Designing a minibinder against a Bacillota thioredoxin family protein

The target is a thioredoxin family protein from Bacillota, and the sequence used here may be a single domain of it.

Target sequence: MAKRKVKRKRKLLYFMASWCGPCKHLREYYFDGLAAVFPGQVDFIDAEREPELARFYKVARIPLIVFLENGKEVKRYDGSQNFGFEEFEKFLMEGEANDNDKKNAENING

Starting binder, 64 residues: MTVLEKLKELEKQGLVSIEKEKNDEGNIIYKVEFYDPDDPDAEPYIGYAIPDSDGNYFLIIAAN

Structure prediction before any mutation:
Amino acid sequence: MAKRKVKRKRKLLYFMASWCGPCKHLREYYFDGLAAVFPGQVDFIDAEREPELARFYKVARIPLIVFLENGKEVKRYDGSQNFGFEEFEKFLMEGEANDNDKKNAENING
Amino acid sequence: MTVLEKLKELEKQGLVSIEKEKNDEGNIIYKVEFYDPDDPDAEPYIGYAIPDSDGNYFLIIAAN
């Protein structure tokens, strides 16, 4: 079996519900656009329709964004963190490339 | 104590209001309004108690 270092699969899970005004606003303001740029990498999950998934991620307050790398949560954003919207885009972009390989290649050539 | 039992205790204390609803899937869900006892002029925030496939309820609230 040939094992290769392949791009990391990074996704965002956006937990929301139809009764959540702030969820709809934030989705329309930013995350719909992000999903269009990164197709298949932003999942909008209605916590009422997906209660098992909401329970698995221990969703208690929405909107909630869970950062997945290869199917595993590596962090989450619930509004208490102080980082800008570019953090979401950066996360998804970095999943398509190996950061260490690019950095090492530049050092060797440079 | 279950989530619904905890919510009923809070309702007896006047800290929440609970309204029974049925969602599009036919499940019984509960709309919950949370009151701030330290600021009665504050808008209550909204949550829902939602059943999982085993019928156990968990609470999700909307951030303001």

The target's site combines loop residues (W19, C20, A47 to R49, and V59 to P63) with helical ones (P22, P51, E52, A54 and R55). The binder meets it mainly with its third and fourth strands and nearby loops. All structures and outcomes here come from computation, and none from experiment. Each step makes substitutions in the binder and is compared with the parent sequence, the best design up to that point.

1. Would you expect E to Q at position 25 to help this binder engage the target? Prediction: yes, it should help. This loop residue gives up a salt bridge with target R49 and rests against that arginine instead, while binder F58 gains contact with target R55. Binder D24 already pairs with R49, so another negative charge may be unnecessary, especially near target E48. Q25 enters the parent sequence.

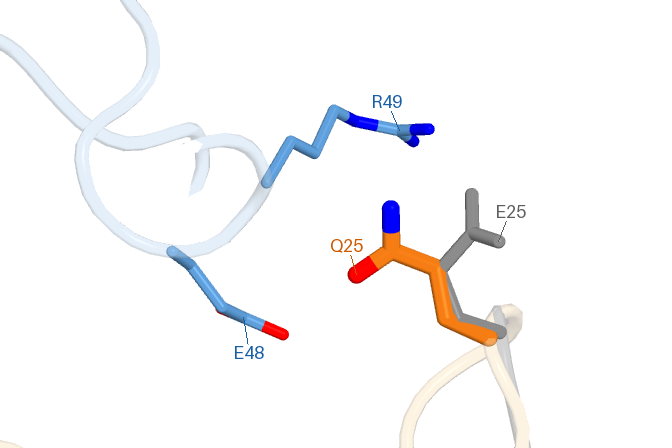
E to Q at binder position 25 near target E48 and R49, with the old side chain in gray, the new one in orange and target residues in blue. Here and below, any dashes link polar atoms that lie close in one sampled model; the description keeps to bonds found in a majority of the models.

2. Suppose someone swapped in L to W at position 59 and I to L at position 60. Would that be an upgrade for binding? Prediction: no, a large downgrade. In the fourth strand, L59 only grazes target V59 and A60, while I60 nestles against target W19 and I62. The variant cannot be placed on the target with confidence. Tryptophan's bulk or leucine's different branching could be responsible, and neither is kept.

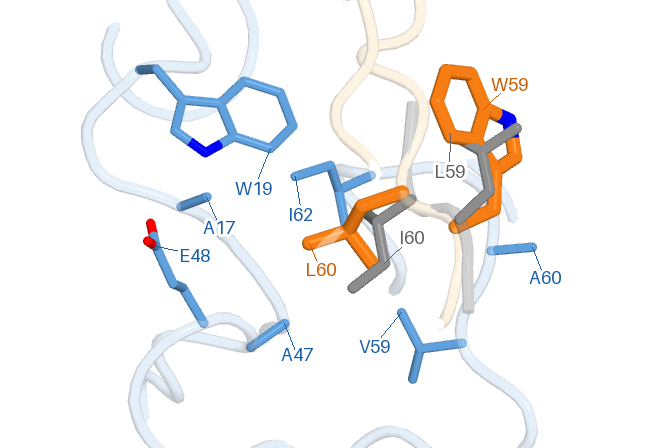
L to W at binder position 59 and I to L at position 60, with target W19, V59, A60 and I62.

3. Does binding survive D to Y at position 24 and A to L at position 63 intact? Prediction: no, it weakens sharply. Both are loop positions. L63 keeps the backbone hydrogen bonding to target I62 and adds contact with target R61 and I62. Y24 touches target R49 but cannot replace aspartate's salt bridge. Binder N23 and Q25 lose their contacts with target E48 and R49, and binder D52 comes near the like-charged target E52. Disturbing the loop around position 24 may outweigh the added packing, though the substitutions are not tested separately. Both are dropped.

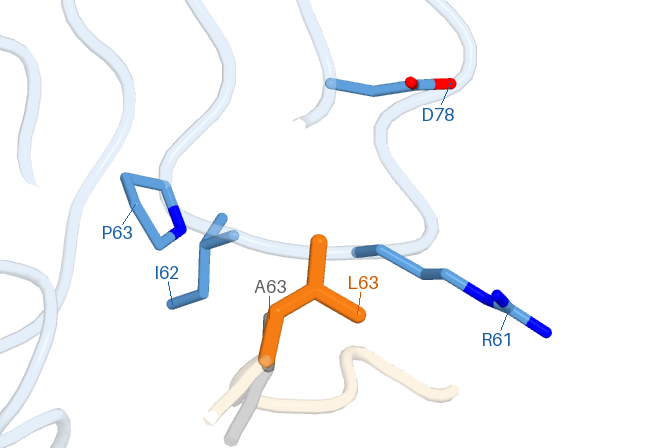
A to L at binder position 63, with target R61, I62 and P63.

4. Would you expect I to V at position 61 and A to Y at position 62 to help the binder engage? Prediction: no, they should greatly hinder engagement. In the parent sequence, I61 pairs backbone to backbone with target A60 and I62, and A62 fits against target W19 and C20. The variant has no reliable modelled placement. Tyrosine may be too large for that spot, although valine could share the blame. The parent sequence stands.

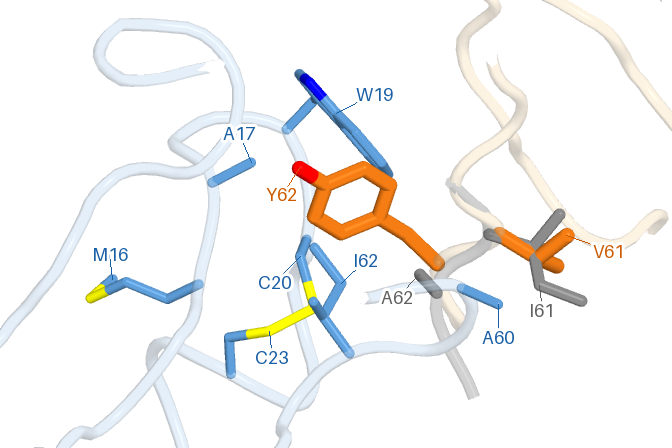
I to V at binder position 61 and A to Y at position 62, overlaid on the parent's pose with target W19, C20, A60 and I62.

5. Would swapping in I to F at position 50 be an upgrade for binding? Prediction: no, a downgrade. Both side chains lie against target E48 from the third strand, and binder I60 even gains contact with target V59. The contacts do not explain the decline, though a flat ring may fit less well than a compact, branched chain. I50 stays.

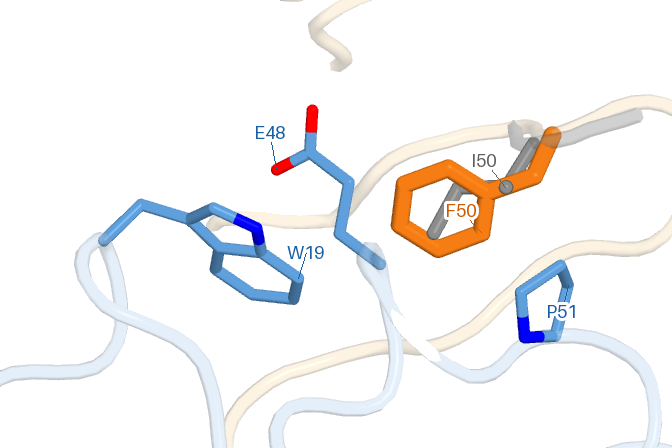
I to F at binder position 50, with target W19, E48 and P51.

6. Does binding come through Y to F at position 48 and I to N at position 50 intact? Prediction: no, it weakens greatly. F48 touches target W19 as tyrosine does. N50 stays against target E48 and adds a hydrogen bond to its backbone, but binder I60 loses W19. A polar residue may loosen this hydrophobic cluster, although the missing tyrosine hydroxyl could also matter. Neither substitution is kept.

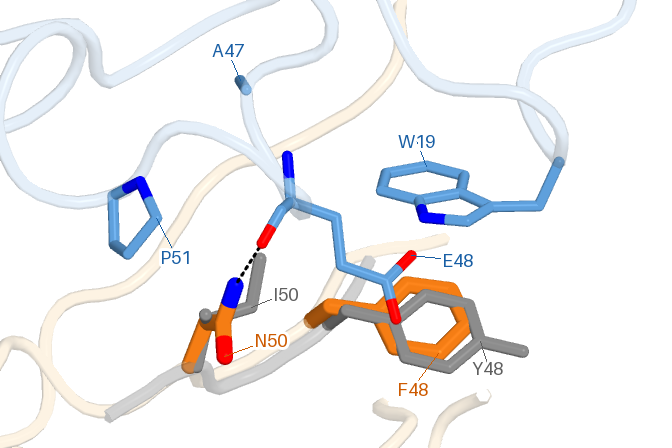
Y to F at binder position 48 and I to N at position 50, with target W19, A47 and E48.

7. Would you expect N to G at position 23 and F to Y at position 58 to help engagement? Prediction: no, they should hinder it considerably. Glycine removes the first strand's hydrogen bond to target E48. Neighboring binder D24 loses its salt bridge with target R49, and instead hydrogen bonds to target S18 and E48, close to the latter's negative charge. In the fourth strand, Y58 keeps target A54 and R55 but trades P51 for V59, hydrogen bonding to its backbone. The new bonds apparently fail to repay the losses, and both substitutions are discarded.

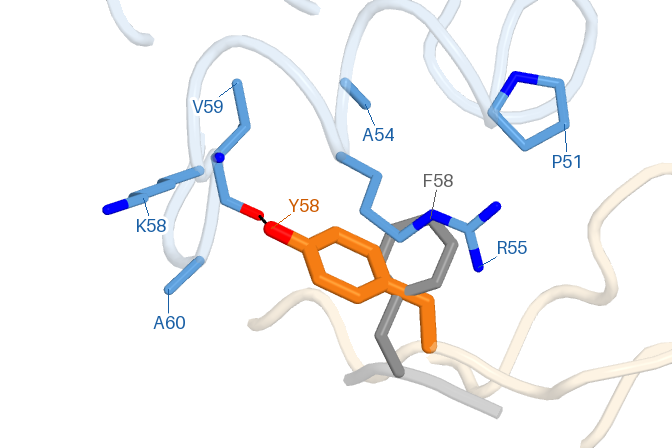
F to Y at binder position 58, with target P51, A54, R55 and V59.

8. Suppose someone swapped in N to K at position 27 and Y to E at position 45. Would that be an upgrade? Prediction: yes, an upgrade for binding. Position 27, in the second strand, has no lasting target contact with either residue. Y45 in the third strand has none either, but E45 forms a salt bridge with target R61. That charge pair is the likelier explanation, though an indirect effect of K27 remains possible. Both join the parent sequence.

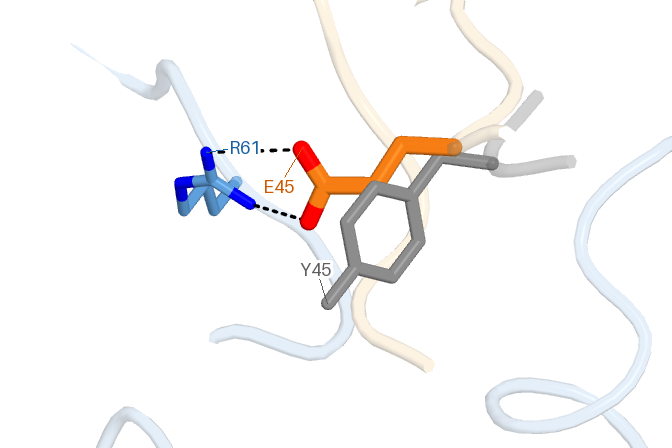
Y to E at binder position 45, with target R61.

9. Does binding survive E to Q at position 45 and Y to V at position 48 intact? Prediction: yes, it stays about the same. Q45 loses the salt bridge and only brushes target R61. V48 still reaches target W19, which gains binder I46 as a neighbor and loses binder I60. Binder Q25 adds a hydrogen bond to the backbone of target R49. Gains and losses may cancel, and neither the bridge nor the aromatic ring looks indispensable. The parent sequence keeps E45 and Y48.

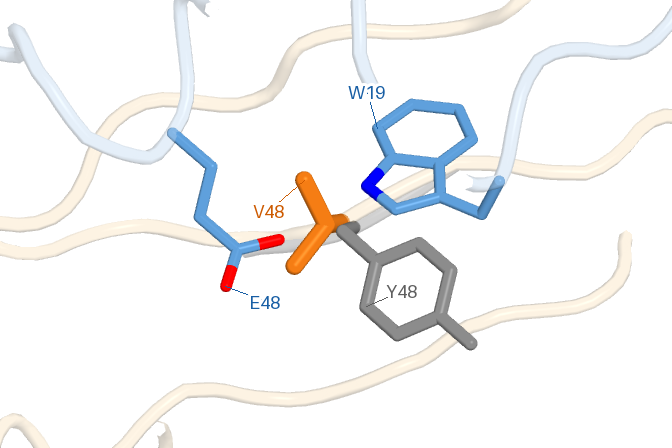
Y to V at binder position 48, with target W19 and E48.

10. Would you expect I to F at position 50 to help the current parent sequence engage the target? Prediction: no, it should hinder engagement. The ring touches target A47 as well as E48, but binder I60 loses its own contact with A47. Phenylalanine may simply displace a neighbor. Together with step 5, this suggests that isoleucine's shape suits the spot, and it stays.

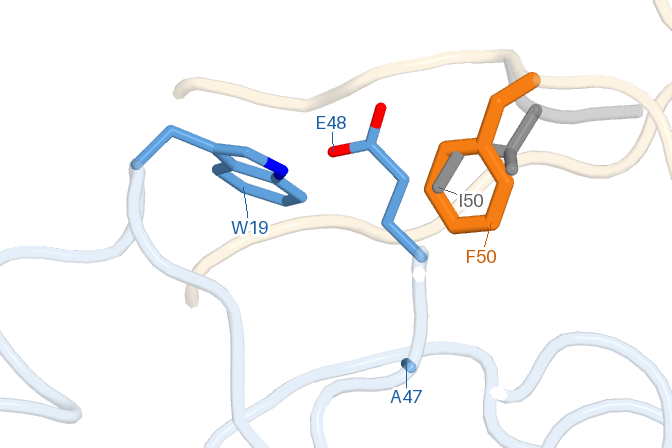
I to F at binder position 50, with target W19, A47 and E48.

11. Would swapping in N to E at position 56 and A to P at position 62 upgrade binding? Prediction: yes, an upgrade. Both lie in the fourth strand. N56 hardly reaches target R55, whereas E56 forms a salt bridge with it. P62 keeps alanine's contacts with target W19 and C20, and its compact ring may steady the backbone. Binder N23 settles against target E48, binder Q25 hydrogen bonds to the E48 backbone, and binder I50 takes over target A47 from binder I60. The credit cannot be divided, and both substitutions are carried forward.

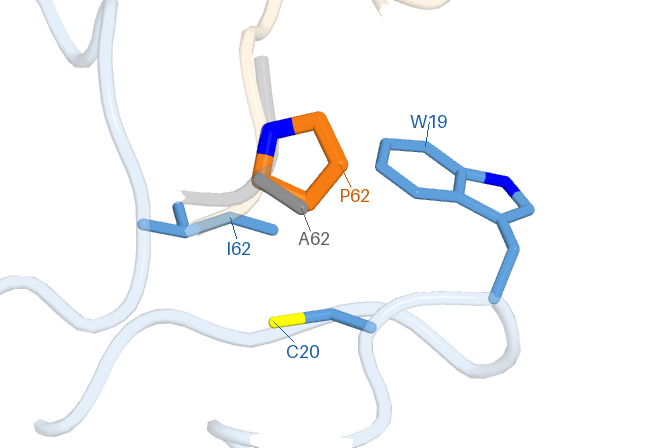
A to P at binder position 62, with target W19, C20 and I62.

12. Does binding survive I to S at position 29 intact? Prediction: no, it weakens markedly. This second-strand isoleucine only skims target W19 and E48. Serine retains just the faint E48 contact, and binder Q25 loses its hydrogen bond to the E48 backbone. Such small changes hardly explain the drop, so I29 may be supporting the binder's own structure. It is retained.

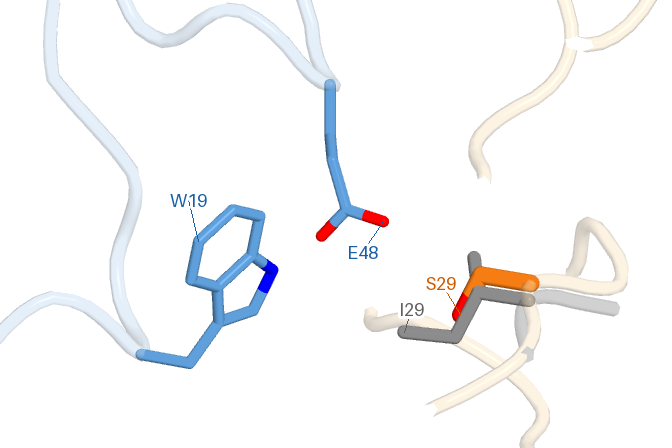
I to S at binder position 29, with target W19 and E48.

13. Would you expect Q to K at position 25 and E to Q at position 56 to help engagement? Prediction: no, they should hinder it severely. K25 loses glutamine's hydrogen bond to the backbone of target E48 and puts a positive charge beside target R49. Q56 gives up the salt bridge with target R55, and binder N23 no longer rests against E48. Both substitutions plausibly worsen the charge match with the target's arginines, and neither is kept.

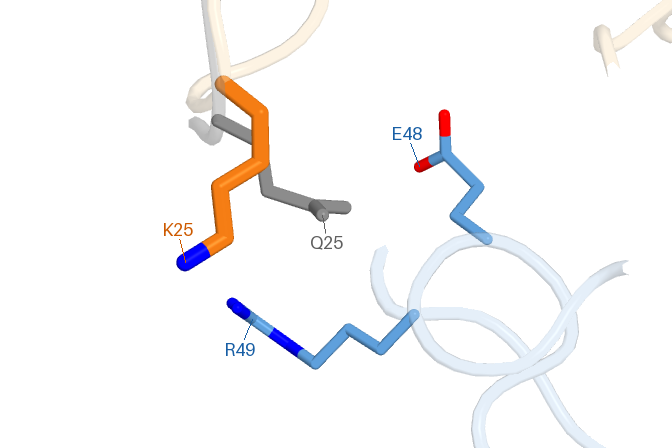
Q to K at binder position 25, with target E48 and R49.

14. Suppose someone swapped in N to R at position 64. Would that be an upgrade for binding? Prediction: no, more of a wash. The binder's terminal asparagine only grazes target P22, and arginine finds no steady partner. This position probably lies too far toward the edge to matter much. N64 stays.

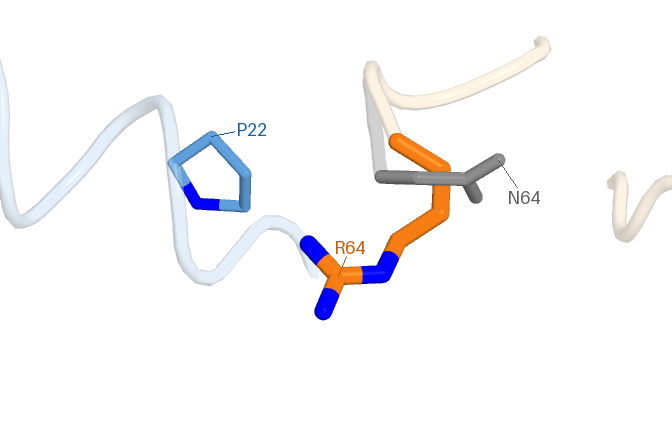
N to R at binder position 64, with target P22.

15. Does binding come through Y to R at position 48 intact? Prediction: no, it weakens substantially. Arginine keeps the contact with target W19 and adds a salt bridge with target E48. However, binder Q25 loses its hydrogen bond to the E48 backbone, binder I50 loses target A47, and binder D52 loses target P51. Since valine is tolerated in step 9, the trouble is probably arginine's charge or reach more than the missing ring. Y48 remains.

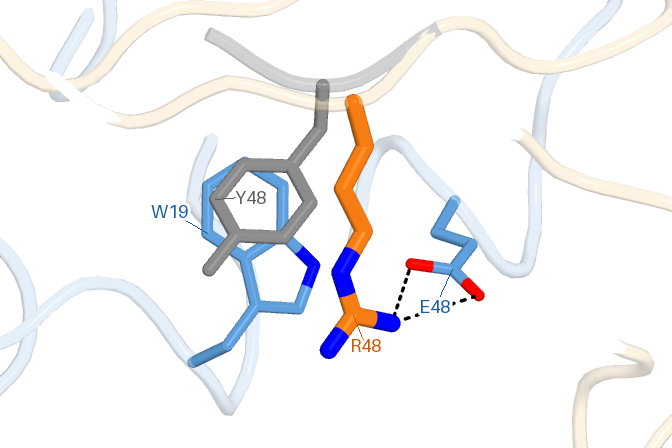
Y to R at binder position 48, with target W19 and E48.

16. Would you expect I to M at position 60 to help the binder engage? Prediction: no, it should hinder engagement greatly. Methionine keeps target W19 and I62 and also reaches target A47 and V59, while binder A63 loses target P22. The wider reach does not pay off. Isoleucine's branching next to the backbone may hold the strand in shape, which would also fit the result with leucine in step 2. I60 is kept.

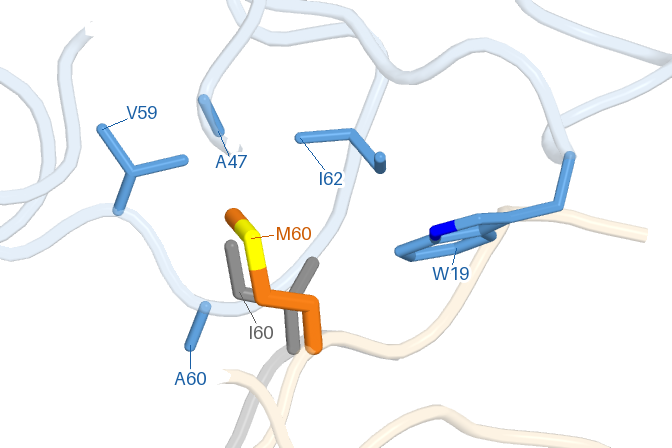
I to M at binder position 60, with target W19, A47, V59 and I62.

The best design overall comes from step 11 and carries Q25, K27, E45, E56 and P62. It is predicted to bind far better than the starting binder, and its interface is modelled with confidence.

Final sequence: MTVLEKLKELEKQGLVSIEKEKNDQGKIIYKVEFYDPDDPDAEPEIGYAIPDSDGEYFLIIPAN

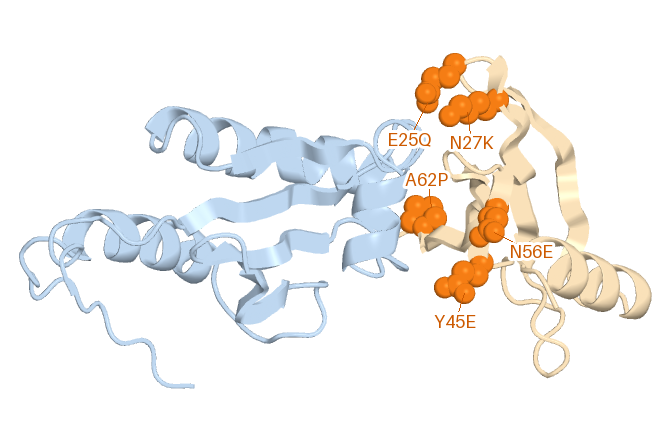
The whole final complex, with the target in pale blue, the binder in pale orange and side chains that differ from the start as orange spheres.

What does this target want from a binder? The predictions favor a strand whose positions 61 and 63 pair with the target backbone at A60 and I62, alongside a closely fitted hydrophobic patch. On the binder, that means isoleucine at 50 and 60, an uncharged residue such as tyrosine or valine at 48, and a compact one such as proline at 62 against target W19 and C20. Binder F58 covers target P51, A54 and R55, and binder I29 matters despite its light contact.

Around that patch, the predictions favor acidic side chains facing the target's arginines: binder D24 for R49, D52 and E56 for R55, and, less critically, E45 for R61. Neutral amides at binder positions 23 and 25 suit target E48, and binder S53 hydrogen bonds to target E52.

They disfavor phenylalanine at binder position 50, methionine at 60, serine at 29 and arginine at 48. On the weaker evidence of paired substitutions, they also argue against a positive charge at 25 and bulk at 62. An added contact is a poor guide on its own, because it often comes at the expense of those already in place.